Designing a minibinder for a CopG domain protein

The target is a ribbon-helix-helix protein CopG domain-containing protein, possibly represented here by a single domain.

Target sequence: MTSDARFVIISGQESLSDLHEMLLDVDRHLKLSRFALVTLLRRYLEDHISAEGVVDLMEALEMNERVNVDTPRDVGINDVLFELANPEINGDLTKAKALSLIKTLSSKGDGG

The starting binder has 66 residues: PRNLTPEEREELFRILRRVIRVLVPIFKKARAILRRLGASPGELEDLQEYYRRVKEYIVERFEELM

The two are predicted to dock like this:
Amino acid sequence: MTSDARFVIISGQESLSDLHEMLLDVDRHLKLSRFALVTLLRRYLEDHISAEGVVDLMEALEMNERVNVDTPRDVGINDVLFELANPEINGDLTKAKALSLIKTLSSKGDGG
Amino acid sequence: PRNLTPEEREELFRILRRVIRVLVPIFKKARAILRRLGASPGELEDLQEYYRRVKEYIVERFEELM
Repeated sequence: MTSDARFVIISGQESLSDLHEMLLDVDRHLKLSRFALVTLLRRYLEDHISAEGVVDLMEALEMNERVNVDTPRDVGINDVLFELANPEINGDLTKAKALSLIKTLSSKGDGG
Repeated sequence: PRNLTPEEREELFRILRRVIRVLVPIFKKARAILRRLGASPGELEDLQEYYRRVKEYIVERFEELM
């Protein structure tokens, strides 16, 4: 079984330092899914990563031209990136906000 | 500081959000150009830091109006 070396899936379980290193990789495209965002927000809820760590990562994800979302027109993913990357205009990340975003991200993909 | 109505304050926030939303594609294009020109990982990190500083400056200037 072979993997596509030009395409790497962000799982949401990677360390923040590994994620930032992946984002600097000039040769690969990265795929960002709703599930990966939910996973990252759950890690924040569990106090495994800080709000600042999430914000820095969302800024990097938002800026990186090789990050592909599941659908190019999925307003939900891009809106979540903007919301989280810009706390100075959208408000700080809180556990209440994280829960609300997880609910939003989880409901659009599965019809539930 | 100016005496803004709540409506005027909300309009300034809408403008600020629009400005920041426009910055993203500009810096994404700059990043793509730098990468095509052979920028190192460190140079791409410098661009990200520069973006962060520009964003902070703009937010601070808008907050002074409000």

Two binder helices face a largely helical site. There the target offers hydrophobic side chains, including Leu24, Met63, Phe82 and Ile89, among the acidic Glu59, Glu62, Glu65, Asp79 and Glu88.

All structures and binding outcomes here are computed, not measured. Replacements are always in the binder, and each variant is made from, and compared with, the best design so far.

1. Q: Binder Glu45 rests against target Leu24. Would changing glutamate 45 to proline hurt predicted binding? A: Yes, severely. No reliable bound arrangement emerges, probably because proline disrupts the second helix.

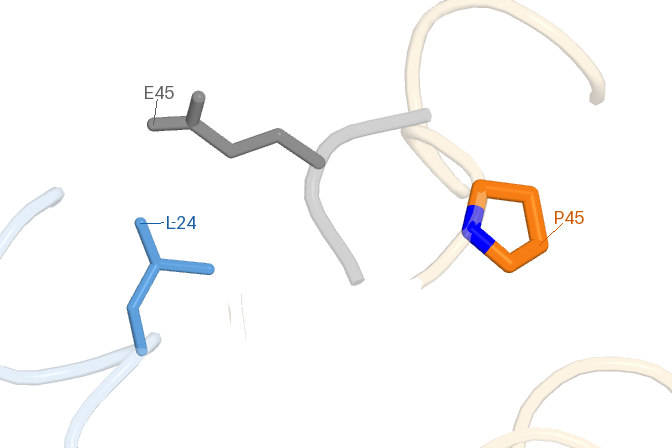
Glutamate 45 to proline, overlaid on the earlier pose near target Leu24, with the old side chain gray, the new orange and target residues blue. In every panel, a dashed line is a polar contact in that particular model; a bond that most other predictions lack is treated as absent in the text.

2. Q: Binder Leu16 touches target Ile89, Arg21 meets target Asp79 and Phe82, and Arg52 pairs with target Glu59. Is binding better or worse with leucine 16 to isoleucine, arginine 21 to aspartate and arginine 52 to leucine? A: Far worse, by prediction. Ile16 only grazes Ile89, and both arginine salt bridges disappear. Losing positive charge beside an acidic surface is a likely cause.

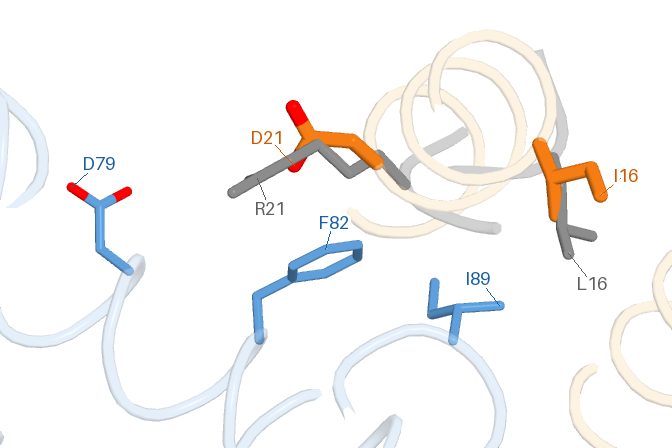
Arginine 21 to aspartate and leucine 16 to isoleucine, with target Asp79, Phe82 and Ile89.

3. Q: Binder Ile20 lies against target Phe82 and Ile89, Arg31 bonds to target Asn64 and Glu65, and Ala32 touches Glu65. Do isoleucine 20 to phenylalanine, arginine 31 to histidine and alanine 32 to proline favour binding? A: They strongly disfavour it in the model, leaving the binder's placement uncertain. Crowding at position 20 and a proline-distorted helix could both contribute.

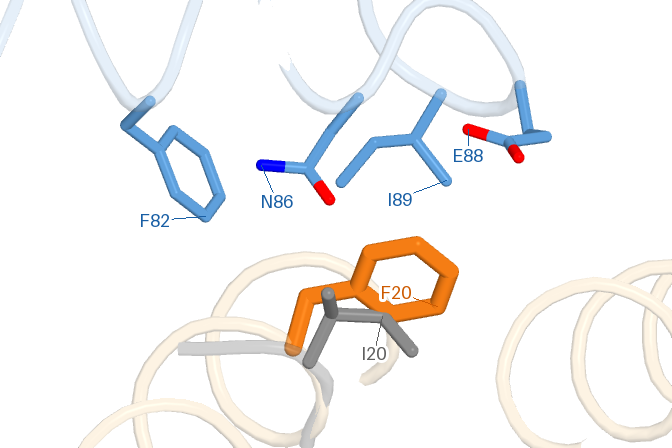
Isoleucine 20 to phenylalanine, with target Phe82, Asn86, Glu88 and Ile89.

4. Q: Binder Arg21, Arg35 and Arg52 form salt bridges to target Asp79, Glu65 and Glu59, respectively. Would binding suffer from arginine 21 to alanine, arginine 35 to leucine and arginine 52 to glutamate? A: Yes, the predicted loss is large. All those bridges vanish, Leu35 finds no steady partner, and Glu52 sits near Glu59, probably repelling it.

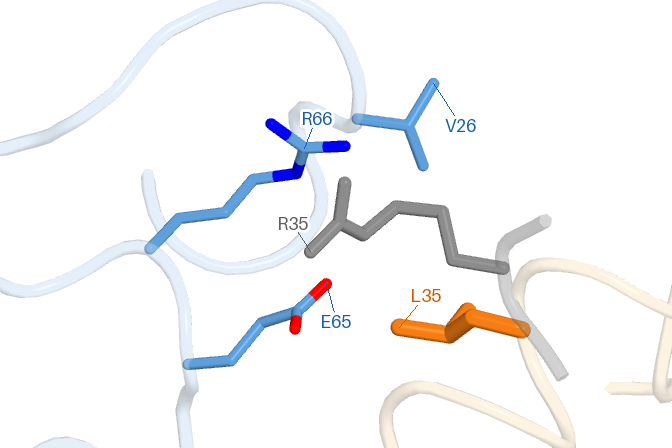
Arginine 35 to leucine, with target Val26, Glu65 and Arg66.

5. Q: Binder Val24 touches target Glu62, Leu44 grazes target Val26, and Lys55 bonds to target Glu59, Asn86 and Glu88. Is binding better or worse with valine 24 to threonine, leucine 44 to lysine and lysine 55 to asparagine? A: It is computed to be much worse, with no dependable complex. Losing the Lys55 charge may matter, though the effects cannot be separated.

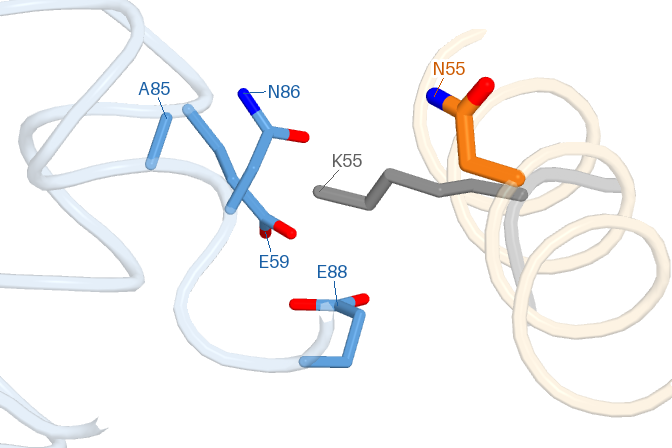
Lysine 55 to asparagine, overlaid on the earlier pose, with target Glu59, Ala85, Asn86 and Glu88.

6. Q: Binder Pro41 touches target Leu24, while Arg52 and Lys55 both pair with target Glu59. Do proline 41 to phenylalanine, arginine 52 to glycine and lysine 55 to asparagine favour binding? A: The prediction heavily disfavours them and gives no trustworthy pose. Removing Glu59's positive partners is a plausible reason, and glycine may also loosen the helix.

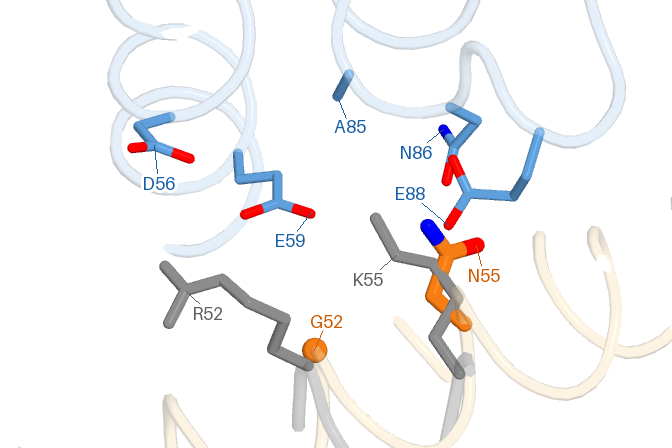
Lysine 55 to asparagine and arginine 52 to glycine, overlaid on the earlier pose, with target Asp56, Glu59, Asn86 and Glu88.

7. Q: Binder Arg31 hydrogen-bonds to target Asn64 and forms a salt bridge with target Glu65. Would arginine 31 to histidine alone hurt binding? A: Yes, predicted binding weakens. His31 settles against target Met63 instead, apparently lacking the reach and charge to keep arginine's bonds.

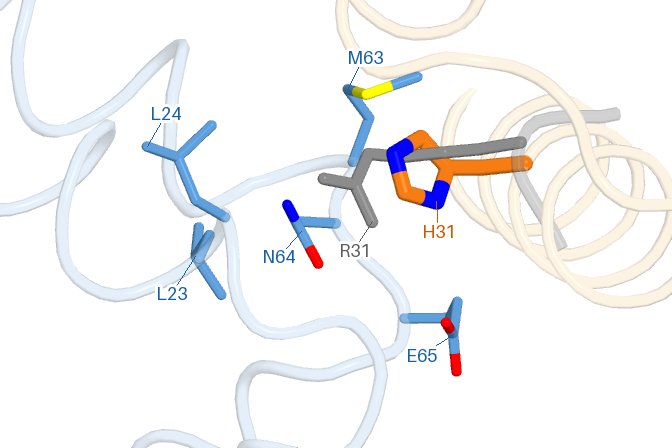
Arginine 31 to histidine, with target Met63, Asn64 and Glu65.

8. Q: Binder Val59 scarcely reaches target Glu88 and Ile89. Would the valine 59 to phenylalanine variant bind better or worse? A: Better, by prediction, and it becomes the best design so far. Phe59 lies against both residues. The larger ring probably fills space that valine leaves empty, outweighing the loss of binder Lys55's salt bridge to Glu88.

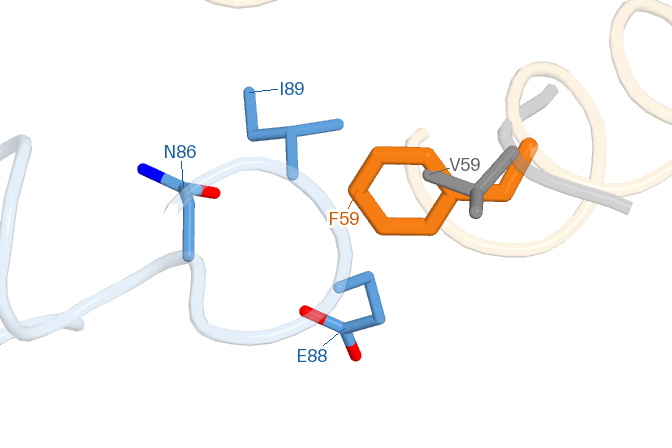
Valine 59 to phenylalanine, with target Asn86, Glu88 and Ile89.

9. Q: Binder Ala32 rests on target Glu65. Does alanine 32 to glycine favour binding or disfavour it? A: Neither, it seems: predicted binding is about the same, and alanine stays. Gly32 hardly meets Glu65, suggesting that the methyl group's contact adds little.

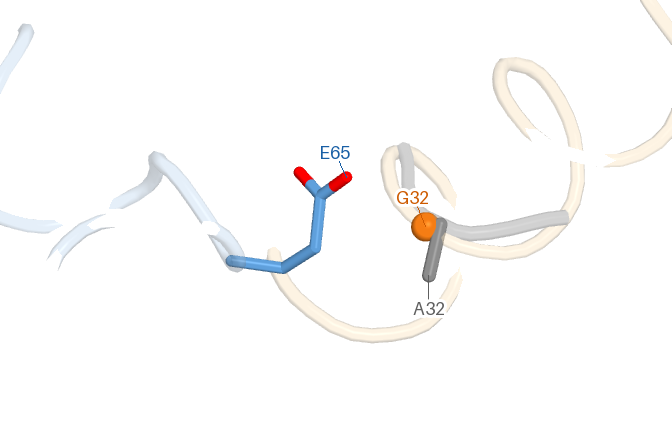
Alanine 32 to glycine, with target Glu65.

10. Q: Binder Ile33 and Leu37 have no steady target contact, while Gln48 touches target Met63. Would binding suffer from isoleucine 33 to valine, leucine 37 to alanine and glutamine 48 to aspartate? A: Yes, modelled binding declines. Asp48 still touches Met63, and the other two remain out of contact. A negative charge may suit this spot poorly, or the smaller hydrophobic residues may weaken the binder's own packing.

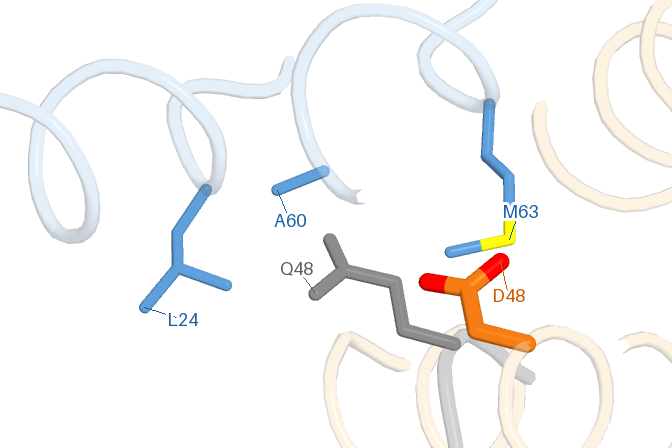
Glutamine 48 to aspartate, with target Leu24, Ala60 and Met63.

11. Q: Binder Phe27 now only brushes target Met63. Would the phenylalanine 27 to leucine variant bind better or worse? A: Far worse, the model predicts. Leu27 makes fuller contact with Met63, yet binder Leu16 loses target Ile89, and binder Arg31 loses target Leu23 and Met63. The local contact does not explain the drop; perhaps the ring holds the binder's helices in position.

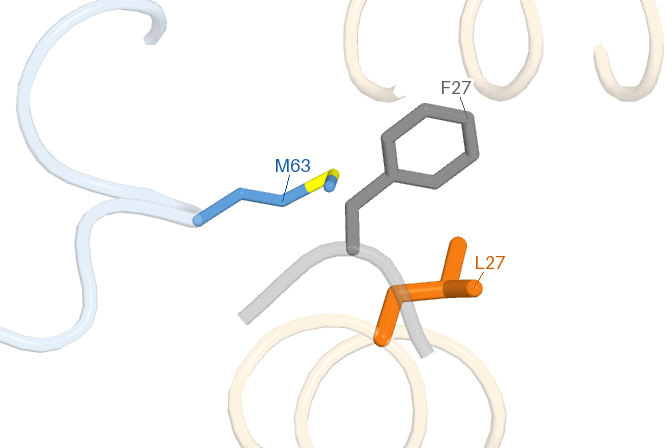
Phenylalanine 27 to leucine, with target Met63.

12. Q: Binder Ile20 touches target Phe82 and Ile89, Arg35 pairs with target Glu65, and Gln48 meets target Met63. Do isoleucine 20 to leucine, arginine 35 to tryptophan and glutamine 48 to leucine favour binding? A: They are predicted to disfavour it greatly. Leu20 adds contact with target Asn86, Leu48 reaches target Ala60, and Trp35 hydrogen-bonds to the backbone of target Val26. The lost salt bridge to Glu65 may outweigh these gains.

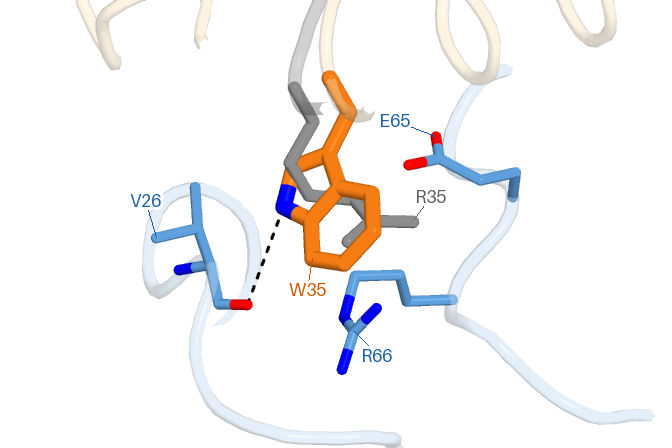
Arginine 35 to tryptophan, with target Val26, Glu65 and Arg66.

13. Q: Binder Lys28, Ala32 and Gln48 together cover target Met63 through Glu65. Would lysine 28 to phenylalanine, alanine 32 to tyrosine and glutamine 48 to tryptophan hurt binding? A: Yes, computed binding falls steeply, and no convincing pose remains. Three bulky rings may overcrowd this stretch.

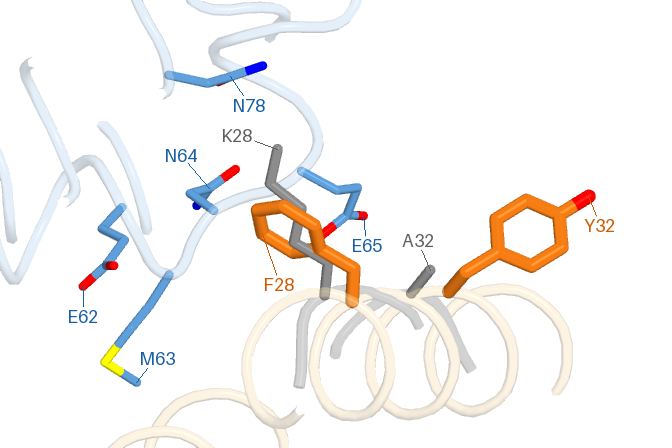
Lysine 28 to phenylalanine and alanine 32 to tyrosine, with target Glu62, Met63, Asn64 and Glu65.

14. Q: Binder Ile20 sits on target Phe82 and Ile89, Phe27 brushes target Met63, and Leu44 grazes target Leu24 and Val26. Is binding better or worse with isoleucine 20 to aspartate, phenylalanine 27 to serine and leucine 44 to alanine? A: Much worse in the prediction, which cannot place the binder reliably. Stripping these hydrophobic side chains probably harms both interface and fold.

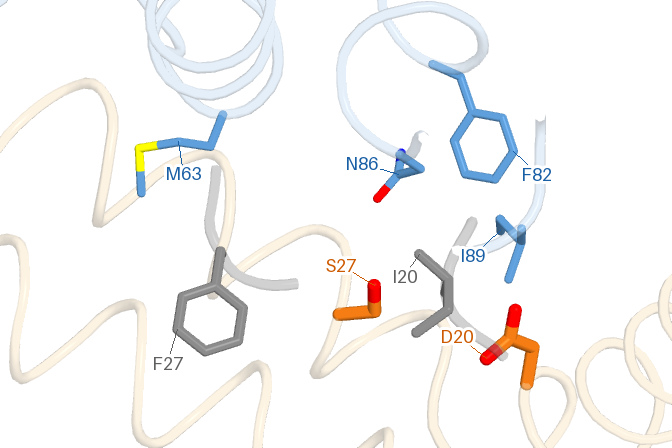
Isoleucine 20 to aspartate and phenylalanine 27 to serine, overlaid on the earlier pose, with target Met63, Phe82 and Ile89.

15. Q: Binder Arg17 touches target Phe82 and Ile89, Arg31 bonds to target Leu23, Asn64 and Glu65, and Lys55 to target Glu59 and Asn86. Do arginine 17 to leucine, arginine 31 to lysine and lysine 55 to methionine favour binding? A: No, they sharply lower predicted binding and leave the pose unresolved. Lysine may not reproduce arginine's branching hydrogen bonds, and methionine cannot form a salt bridge.

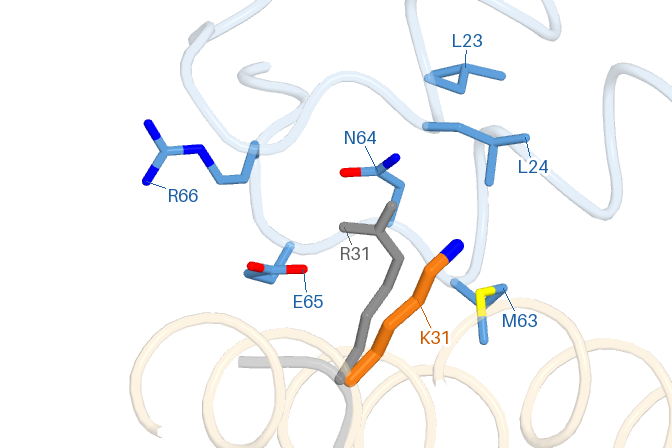
Arginine 31 to lysine, overlaid on the earlier pose, with target Leu23, Asn64 and Glu65.

16. Q: Binder Phe27 brushes target Met63, Glu45 rests on target Leu24, and Arg52 pairs with target Glu59. Would binding suffer from phenylalanine 27 to tyrosine, glutamate 45 to arginine and arginine 52 to glutamine? A: Yes, badly, according to the model. Tyr27 and Arg45 only skim those partners, and Gln52 offers Glu59 a hydrogen bond in place of a salt bridge. That weaker pairing or a poorly accommodated tyrosine hydroxyl could be responsible.

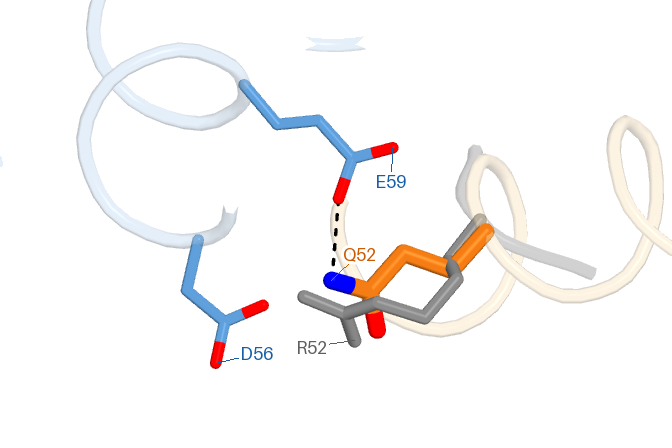
Arginine 52 to glutamine, with target Asp56 and Glu59.

17. Q: Binder Arg17 touches target Phe82 and Ile89, Val24 meets target Glu62, and Gln48 meets target Met63. Is binding better or worse with arginine 17 to alanine, valine 24 to threonine and glutamine 48 to leucine? A: Predicted binding is better, and all three are kept. Each retains its partners, and Leu48 adds target Ala60. Binder Arg52 and Lys55 gain hydrogen bonds to the target backbone at Asp56 and Ala85, respectively. The second helix may seat more closely, but no single replacement can take the credit. Thr24 and Leu48 also appear in variants 5 and 12, so a poor combination need not condemn each member.

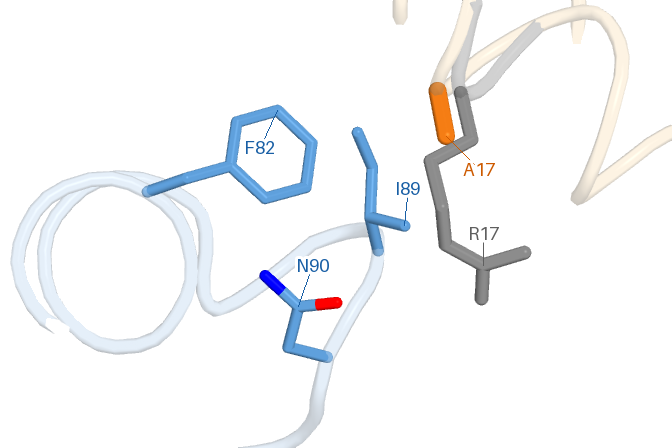
Arginine 17 to alanine, with target Phe82, Ile89 and Asn90.

The best design overall is variant 17, which carries Ala17, Thr24, Leu48 and Phe59 and is predicted to bind far better than the start.

Final sequence: PRNLTPEEREELFRILARVIRVLTPIFKKARAILRRLGASPGELEDLLEYYRRVKEYIFERFEELM

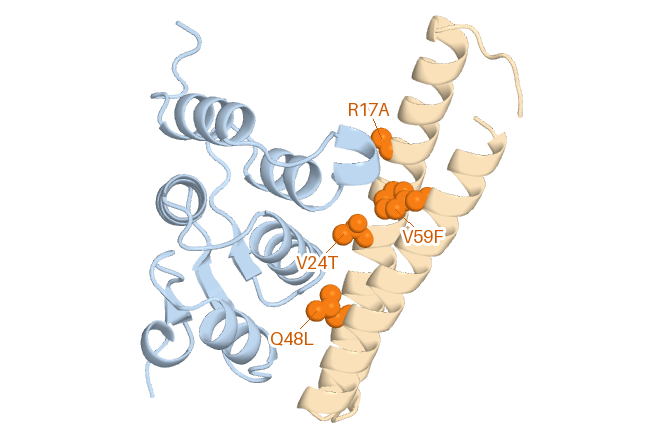
The final complex, with the target pale blue, the binder pale orange and side chains that differ from the start as orange spheres.

For this target, the predictions favour hydrophobic packing combined with positive side chains facing the acidic residues. Binder Leu16, Ile20 and Phe59 cover the patch around target Phe82 and Ile89, while Phe27 and Leu48 meet target Met63. Binder Arg21 pairs with target Asp79, Arg31 and Arg35 with target Glu65, and Arg52 and Lys55 with target Glu59. Single replacements support phenylalanine at binder positions 27 and 59 and arginine at 31; the other preferences are inferred from combinations. Small residues suffice at 17 and 32. The predictions argue against neutralising or reversing the salt-bridging charges, putting proline within the helices, placing acids against hydrophobic patches, and crowding target Met63 through Glu65 with several new rings.